The target, a TonB-dependent receptor from Maribacter (possibly a single domain of it): MKQLLFVFLFVVFYNVSAQSNGVLSGKVLDAEIYNEPLLMASLSLKGTPWKAQTNFNGNFEITEVTPGRYTLQISFLGYETVEVPVEIKDGERLDVLQSLKAKSLPTLPASVVSAKEDYATDSQISGFKK

The starting design, an 89-residue minibinder: SLKRMFLYLFQLERIVNLIFPNHPDVREEFRERVEKAEEARDDKKKAIELAIDIFEFLLDAREENGINDEQFIEFLKVLKDKYKKKLNQ

Backbone model:
Amino acid sequence: MKQLLFVFLFVVFYNVSAQSNGVLSGKVLDAEIYNEPLLMASLSLKGTPWKAQTNFNGNFEITEVTPGRYTLQISFLGYETVEVPVEIKDGERLDVLQSLKAKSLPTLPASVVSAKEDYATDSQISGFKK
Amino acid sequence: SLKRMFLYLFQLERIVNLIFPNHPDVREEFRERVEKAEEARDDKKKAIELAIDIFEFLLDAREENGINDEQFIEFLKVLKDKYKKKLNQ
């Protein structure tokens, strides 16, 4: 009788307390400059206090996330915001990789599109400006 | 390497166009300063000094124009600190 009672209490107590927070991590890239790391991009789980920013390597980490389904919002000034559905399971480390595209710019000079070729041509002609 | 510094300056051009839509003088001076930094790319120390001057110019320009975008301000401060440390190496 006593051993059965202790086993039931242990099993119930063990099952009730088994909840582990997760980690959401990953990298954010700049699609406009050859997927180089995007510094200081903002990440948030919508409707929650969980937020992060990317570092110089484009990396971020959000810790202590309770298990659940969230929408990860990734934003940066001048770039299209990306929303990624994520599910964090008990004790899970979930990694994401996202590339952000710049918002469409109205009417740009052709020089922005062919900057490398313009620099090469300007470099040969730059004697006029030196 | 200076390649990454110039990539940040290109990224900044897009941001500057959004932050200063009604200040073509600020946008033009930014482009002129970037051009000077590019012309000096064979002199690593001078190119870094010119880049730091660009970050300071933008910090001053947004303050003079009452622009308090926290992400923009922190982005400039983080880059300025990075390249000031690099200049002292």

The site lay mostly on target loops. Leu39, Met40, Phe56, Phe76 and Leu77 formed a hydrophobic surface, beside a stretch in which Ile33 sat among the acidic Asp30, Glu32 and Glu36. The binder met this site chiefly with its first and fourth helices. All structures and binding effects described here were computed, and none was measured.

The first round changed leucine 7 to phenylalanine in the binder's first helix, where the leucine rested against the target's Ile33 and Glu36. The swap was predicted to make the design bind no differently, and it was set aside. The ring kept both partners and also reached the target's Tyr34 and Tyr119, but the added contact brought no evident benefit.

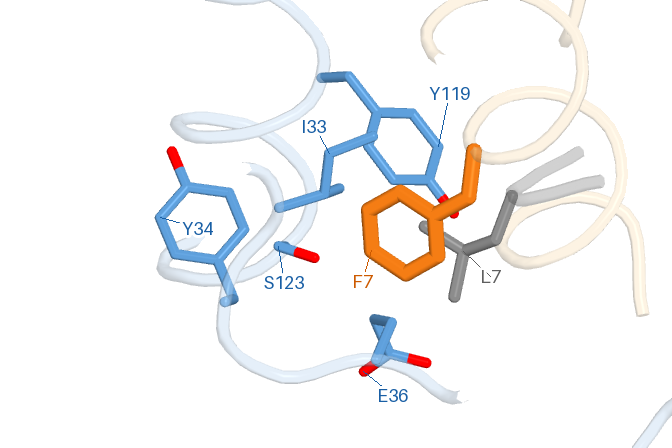
Leucine 7 (gray) to phenylalanine (orange), with target residues in blue, including Ile33, Tyr34, Glu36 and Tyr119. The close-ups each come from a single predicted structure, whose polar contacts are dashed; the text follows the consensus of the predictions, so the two can differ.

The second round changed arginine 4 to lysine and tyrosine 8 to phenylalanine on the same helix. Arg4 grazed the target's Glu36, Pro37, Phe56 and Asn57, while Tyr8 lay against its Leu39 and Phe56. With these swaps, predicted binding weakened. Phe8 kept the tyrosine's partners, but Lys4 brushed only Phe56 and Asn57, and the binder shifted, drawing its Gln71 off the target's Phe76. Either the lost guanidinium or the lost hydroxyl may have mattered.

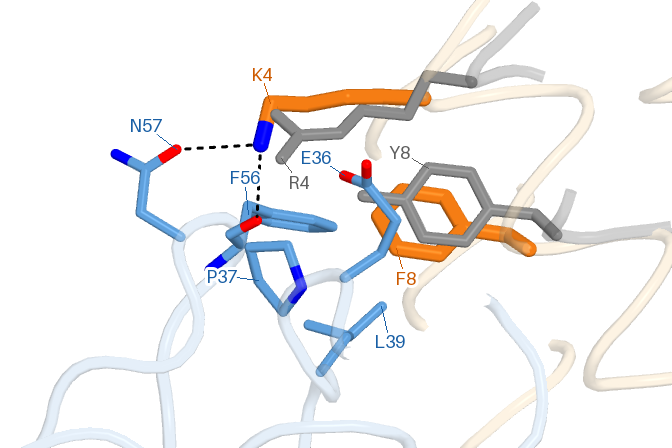
Arginine 4 to lysine and tyrosine 8 to phenylalanine, near target Glu36, Leu39, Phe56 and Asn57.

The third round changed arginine 4 to threonine and leucine 7 to glutamine, replacing two neighbours of the target's Glu36. Assessed against the target, the variant showed a loss in predicted affinity. It could not be placed reliably, so its contacts were unknown, although a polar amide might cover the target's Ile33 less well than leucine had.

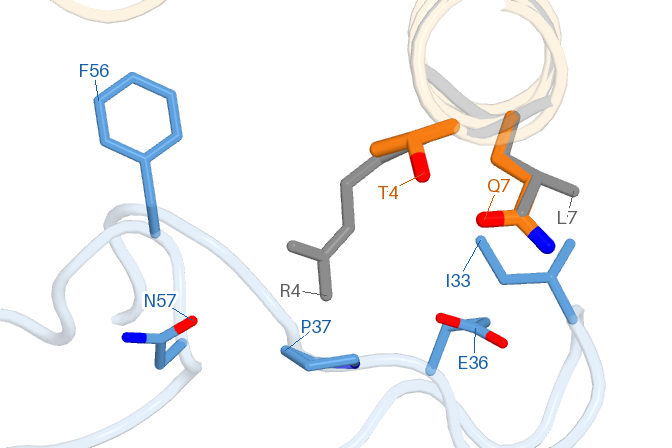
Arginine 4 to threonine and leucine 7 to glutamine, overlaid on the earlier pose near target Ile33, Glu36 and Phe56.

The fourth round changed arginine 14 to phenylalanine and glutamate 74 to threonine. Arg14, in the first helix, touched the target's Glu32 and Ala102 and hydrogen-bonded to its Tyr79; Glu74, in the fourth, lay on the target's Met40. The variant was expected to associate less readily than the running best. Both replacements kept those neighbours, and a shifted pose added contacts with the target's Ile33, Ala115 and Tyr119. The hydrogen bond was gone, however, which possibly outweighed the extra packing.

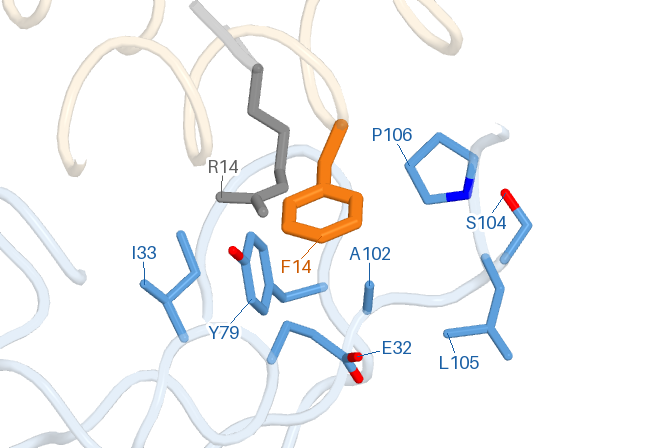
Arginine 14 to phenylalanine, among target Glu32, Ile33, Tyr79 and Ala102.

The fifth round changed leucine 18 to lysine and glutamine 71 to isoleucine. Leu18, in the first helix, covered the target's Gly78. Gln71, in the fourth, touched the target's Phe76 and hydrogen-bonded to its Ser42 and Met40 backbone. Against the running best, the pair lost heavily on predicted binding. No trustworthy pose emerged. Isoleucine's inability to form those bonds and the new charge near a hydrophobic surface were both plausible causes.

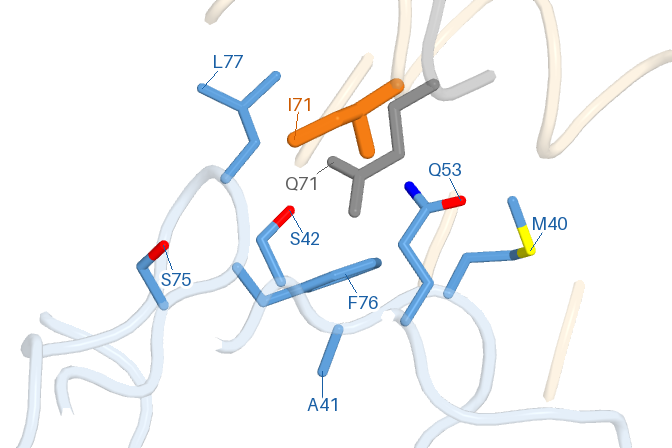
Glutamine 71 to isoleucine, near target Met40, Ser42, Phe76 and Leu77.

The sixth round changed phenylalanine 75 to tyrosine and lysine 82 to histidine in the fourth helix. Phe75 sat against the target's Leu39, Met40 and Phe76, and Lys82 against its Phe56. The swaps were predicted to make the design bind better, and this variant became the running best. Both residues kept their partners, while a shift cost the binder's Gln71 its backbone hydrogen bond and its packing with Phe76. Histidine's ring may have suited Phe56, but the contacts did not clearly explain the gain, and neither swap was tested alone.

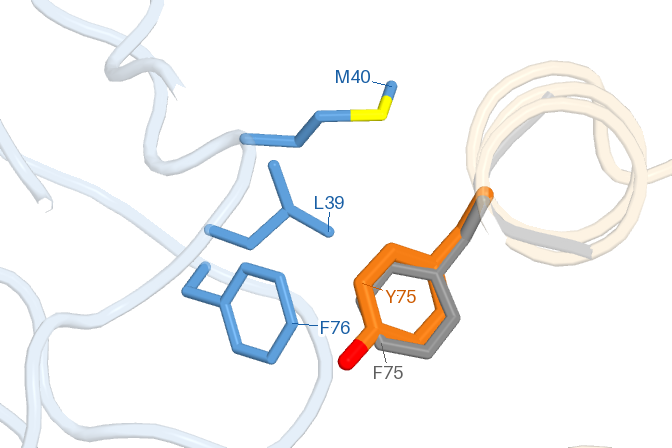
Phenylalanine 75 to tyrosine beside target Leu39, Met40 and Phe76, with the old binder overlaid on the new pose.

The seventh round changed leucine 7 to phenylalanine and phenylalanine 10 to lysine, where both first-helix residues touched the target's Ile33. With these swaps, predicted binding held steady, and neither was kept. Both replacements still met Ile33. As the binder moved, its Asp69 and Gln71 gained contacts around the target's Leu77 while its Gln11 left the target's Phe76, changes that perhaps cancelled.

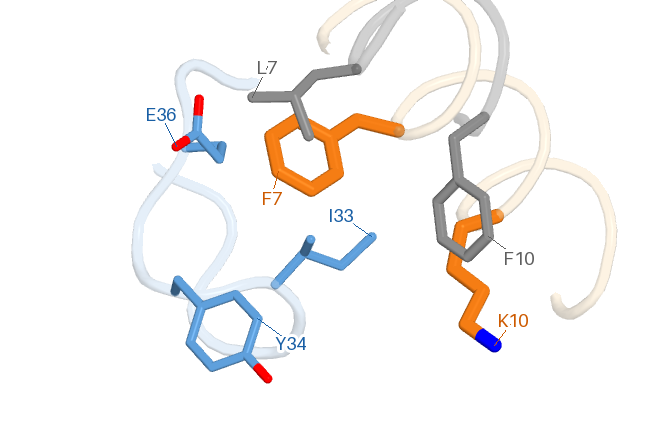
Leucine 7 to phenylalanine and phenylalanine 10 to lysine, near target Ile33, Tyr34 and Glu36.

The eighth round changed proline 24 to valine and leucine 79 to isoleucine. Pro24, in the second helix, had no lasting contact with the target; Leu79, in the fourth, leaned on the target's Leu39. The variant registered a loss in computed affinity. Val24 stayed clear and Ile79 still met Leu39. In the altered pose the binder's Tyr8 bonded to the target's Phe56 backbone, but its Phe10 and Gln11 lost packing. Either swap could have disturbed how the helices sat.

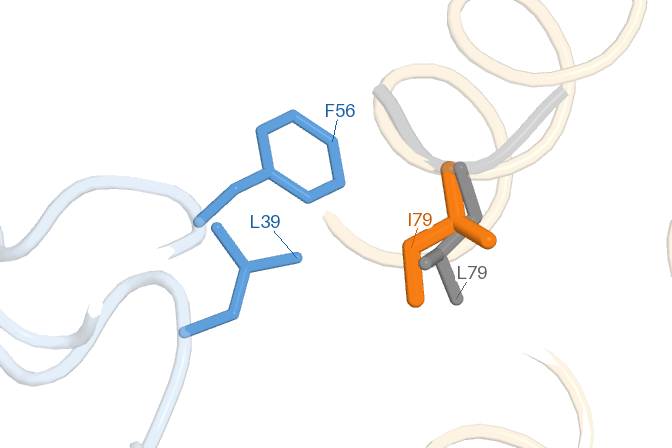
Leucine 79 to isoleucine, beside target Leu39 and Phe56.

The ninth round changed valine 78 to arginine, at a fourth-helix position touching the target's Met40 and Phe56. This variant was modelled as associating less readily than the running best. Arg78 kept Met40 but lost Phe56, although the shifted binder again bonded to the Phe56 backbone through its Tyr8. A compact nonpolar side chain probably fitted there better than a long, charged one.

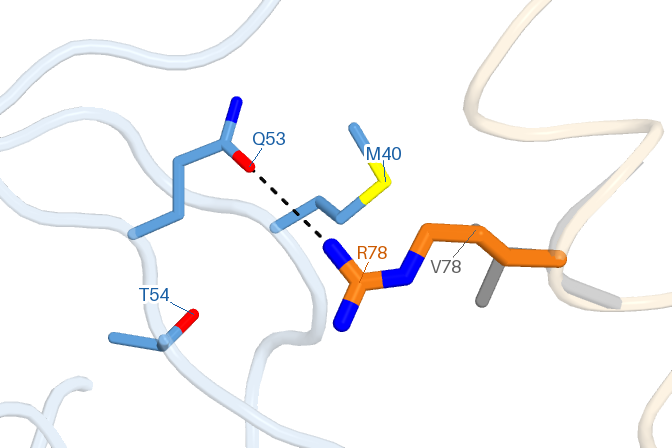
Valine 78 to arginine near target Met40, Gln53 and Thr54, with the old binder overlaid on the new pose.

The tenth round changed glutamine 71 to serine. By then the glutamine only skimmed the target's Ser42 and Leu77. Against the running best, the swap was predicted to lose on binding. Ser71 made no stable contact, and the binder shifted, parting its Gln11 from the target's Phe76. Glutamine's reach may have helped seat the binder even through light contacts.

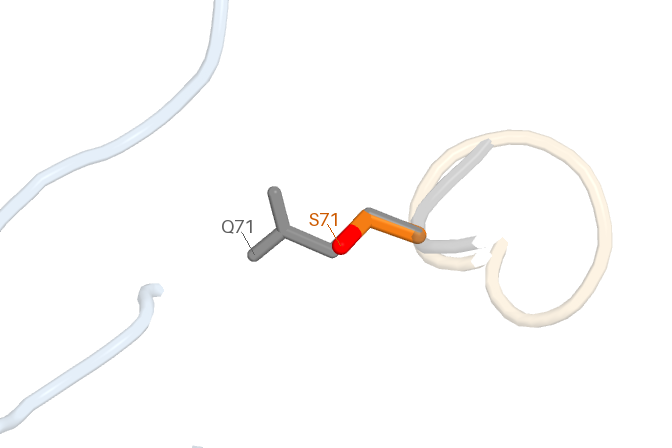
Glutamine 71 to serine, with the old binder overlaid on the new pose and no target residue near enough to draw.

The eleventh round changed arginine 4 to isoleucine and tyrosine 8 to valine. In the running best, Arg4 hydrogen-bonded to the backbone of the target's Phe56, and Tyr8 spanned that residue and Leu39. The swaps were predicted to make the design bind far worse. Ile4 touched Phe56 without the bond, and Val8 reached only Leu39. The binder settled differently, gaining some contacts but losing others at its Gln11, Glu74 and Tyr75. The lost bond and missing ring may together have unseated it.

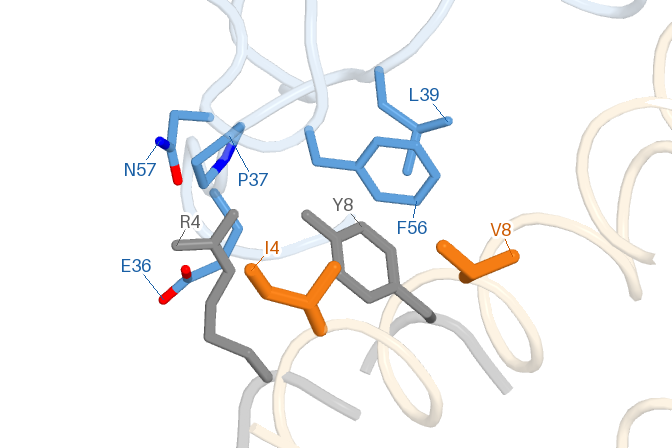
Arginine 4 to isoleucine and tyrosine 8 to valine, near target Pro37, Leu39 and Phe56.

The twelfth round changed glutamine 11 to arginine in the first helix. Gln11 hydrogen-bonded to the target's Asp30 and touched its Phe76. With this swap, predicted binding improved, and it was carried forward. In an adjusted pose, Arg11 formed a salt bridge with Asp30, lay along the target's Leu38 and Phe76, and bonded to its Pro37 backbone. Arginine apparently suited a spot offering both a carboxylate for its tip and nonpolar surface for its stem.

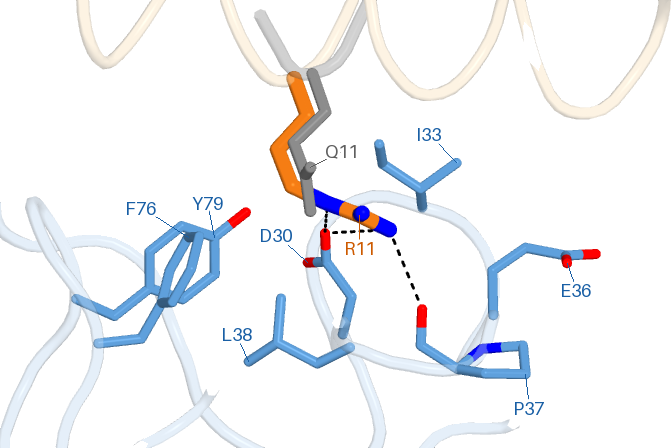
Glutamine 11 to arginine, among target Asp30, Pro37, Leu38 and Phe76.

The thirteenth round changed glutamate 74 to glutamine, neutralising a residue that rested on the target's Met40. The variant showed essentially no change in predicted affinity, so glutamate stayed. Gln74 only grazed Met40, suggesting that neither the charge nor that close contact contributed much.

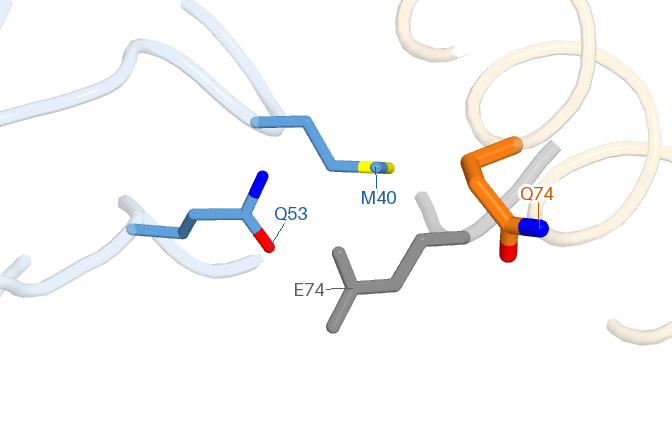
Glutamate 74 to glutamine, beside target Met40 and Gln53.

The fourteenth round changed arginine 11 to tyrosine and histidine 82 to tryptophan, replacing partners of the target's Asp30 and Phe56, respectively. The variant was expected to associate far less readily than the running best. Trp82 still met Phe56, but Tyr11 turned to the target's Glu32 and Ile33, bonding to the Glu32 backbone. Losing the salt bridge and the packing around it was a likely cause, though tryptophan's bulk could have contributed.

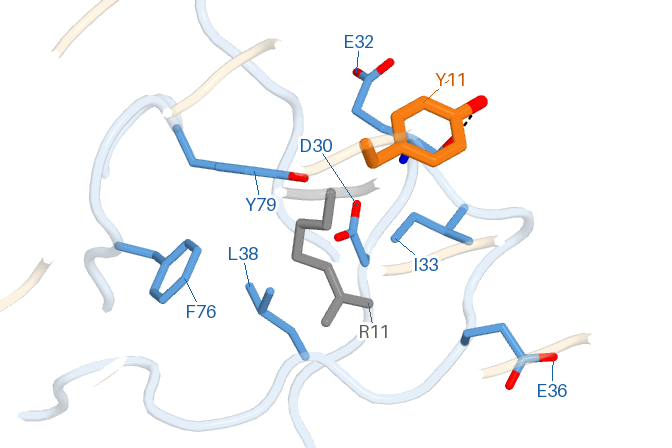
Arginine 11 to tyrosine, among target Asp30, Glu32, Ile33, Leu38 and Phe76.

The fifteenth round changed arginine 11 to lysine and leucine 79 to valine. Arg11 engaged the target's Asp30, Pro37, Leu38 and Phe76, and Leu79 its Leu39. Against the running best, the pair lost by a wide margin on predicted binding. Lys11 kept the salt bridge and touched the target's Ile33 but gave up arginine's other partners. Val79 scarcely reached Leu39, and the binder's Val78 came off the target's Phe56. Preserving the charge seemed insufficient when packing thinned at both positions.

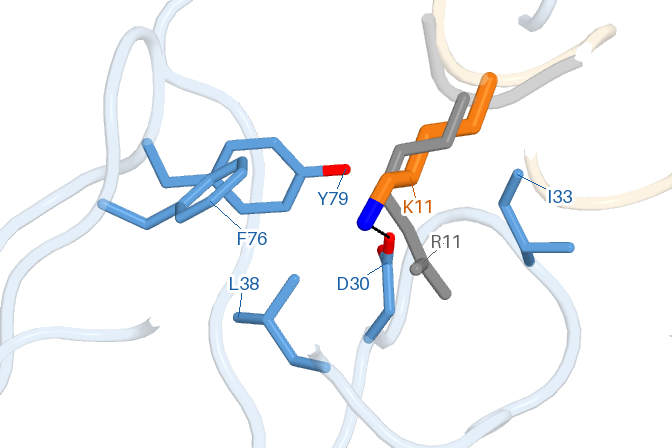
Arginine 11 to lysine near target Asp30, Ile33, Leu38 and Phe76, with the old binder overlaid on the new pose.

The sixteenth round changed arginine 14 to lysine and glutamate 74 to glutamine, where the old residues lay on the target's Ala102 and Met40. The swaps were predicted to make the design bind worse. The pose moved, Lys14 left Ala102 and merely brushed the target's Glu32, and Gln74 again grazed Met40. Because the glutamine alone had been neutral, the lysine was the likelier cause, perhaps through its shorter reach.

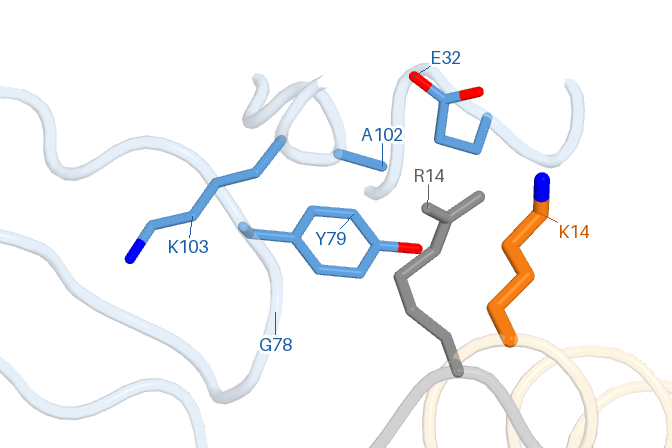
Arginine 14 to lysine, near target Glu32, Tyr79 and Ala102.

The seventeenth round changed leucine 7 to phenylalanine and aspartate 69 to glutamine. Leu7 still lay on the target's Ile33 and Glu36, while Asp69, in a binder loop, skimmed the target's Leu77. With these swaps, predicted binding improved, and both were kept. The contacts were essentially unchanged and did not explain the gain. Phe7 had brought no benefit in earlier designs, so removing a charge near Leu77 may have helped, but Gln69 was never tested alone.

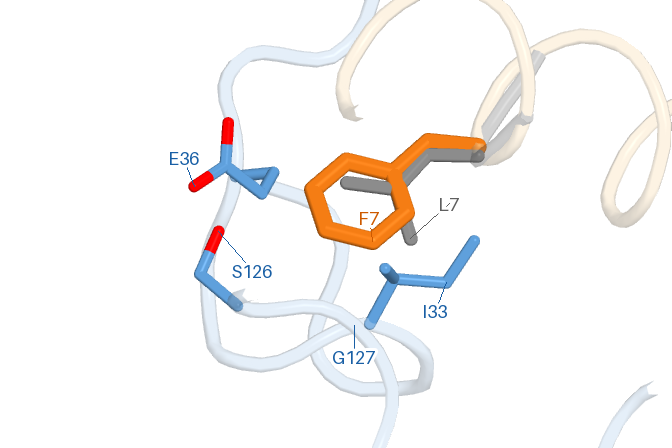
Leucine 7 to phenylalanine near target Ile33 and Glu36, with the old binder overlaid on the new pose.

The eighteenth round changed arginine 11 to tryptophan. The arginine then paired with the target's Asp30 and lay against its Ile33, Leu38 and Phe76. The variant showed a large loss in predicted affinity and was dropped. Trp11 kept only Ile33, otherwise meeting the target's Glu32, Val112 and Lys116. New backbone hydrogen bonds from the binder's Tyr8 and Gln71 apparently could not repay the lost salt bridge and packing.

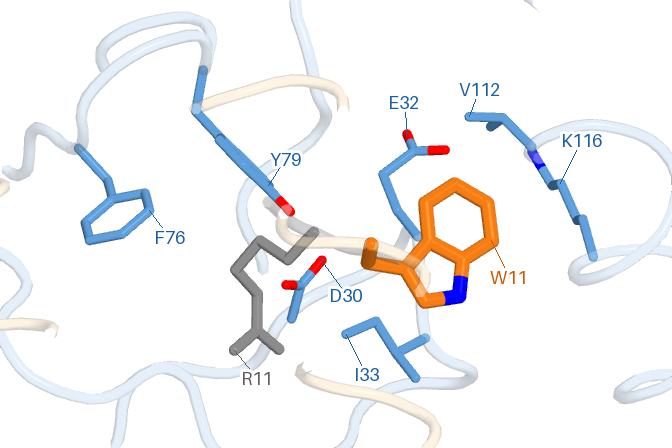
Arginine 11 to tryptophan, among target Asp30, Glu32, Ile33, Val112 and Lys116.

The best design overall came from the seventeenth round. It carried Phe7, Arg11, Gln69, Tyr75 and His82, had a confidently modelled interface, and was predicted to bind far better than the starting design.

Its sequence: SLKRMFFYLFRLERIVNLIFPNHPDVREEFRERVEKAEEARDDKKKAIELAIDIFEFLLDAREENGINQEQFIEYLKVLKDHYKKKLNQ

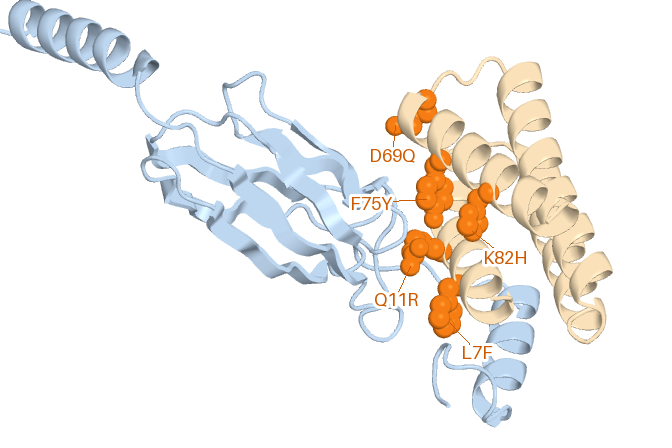
The whole final complex, with the target pale blue, the binder pale orange and side chains that differ from the start as orange spheres.

For this target, the predictions favored a binder that covered the hydrophobic surface with two helices and reached the acidic stretch beside it. The clearest preference was for arginine at binder position 11, joining a salt bridge to the target's Asp30 with packing on its Leu38 and Phe76. Glutamine did less well, and every variant with lysine or an aromatic ring there did far worse.

On the hydrophobic surface, the favored binder set Tyr8, Tyr75, Val78, Leu79 and His82 against the target's Leu39, Met40, Phe56 and Phe76, a mix of rings and compact aliphatic groups. Its Ile15, Leu18 and Ile19 covered the target's Leu77. Long polar side chains were preferred nearby, as in the binder's Arg4, Arg14 and Gln71. Binder position 7 accepted leucine or phenylalanine, and position 74 glutamate or glutamine. The gains from Tyr75 with His82, and from Phe7 with Gln69, were shown only as pairs.

The predictions argued against replacing the binder's Arg11, putting arginine at position 78 or shortening Gln71 to serine. Less directly, from paired swaps, they also discouraged shrinking Tyr8 or Leu79, making positions 7 or 18 polar, and treating lysine as a stand-in for arginine.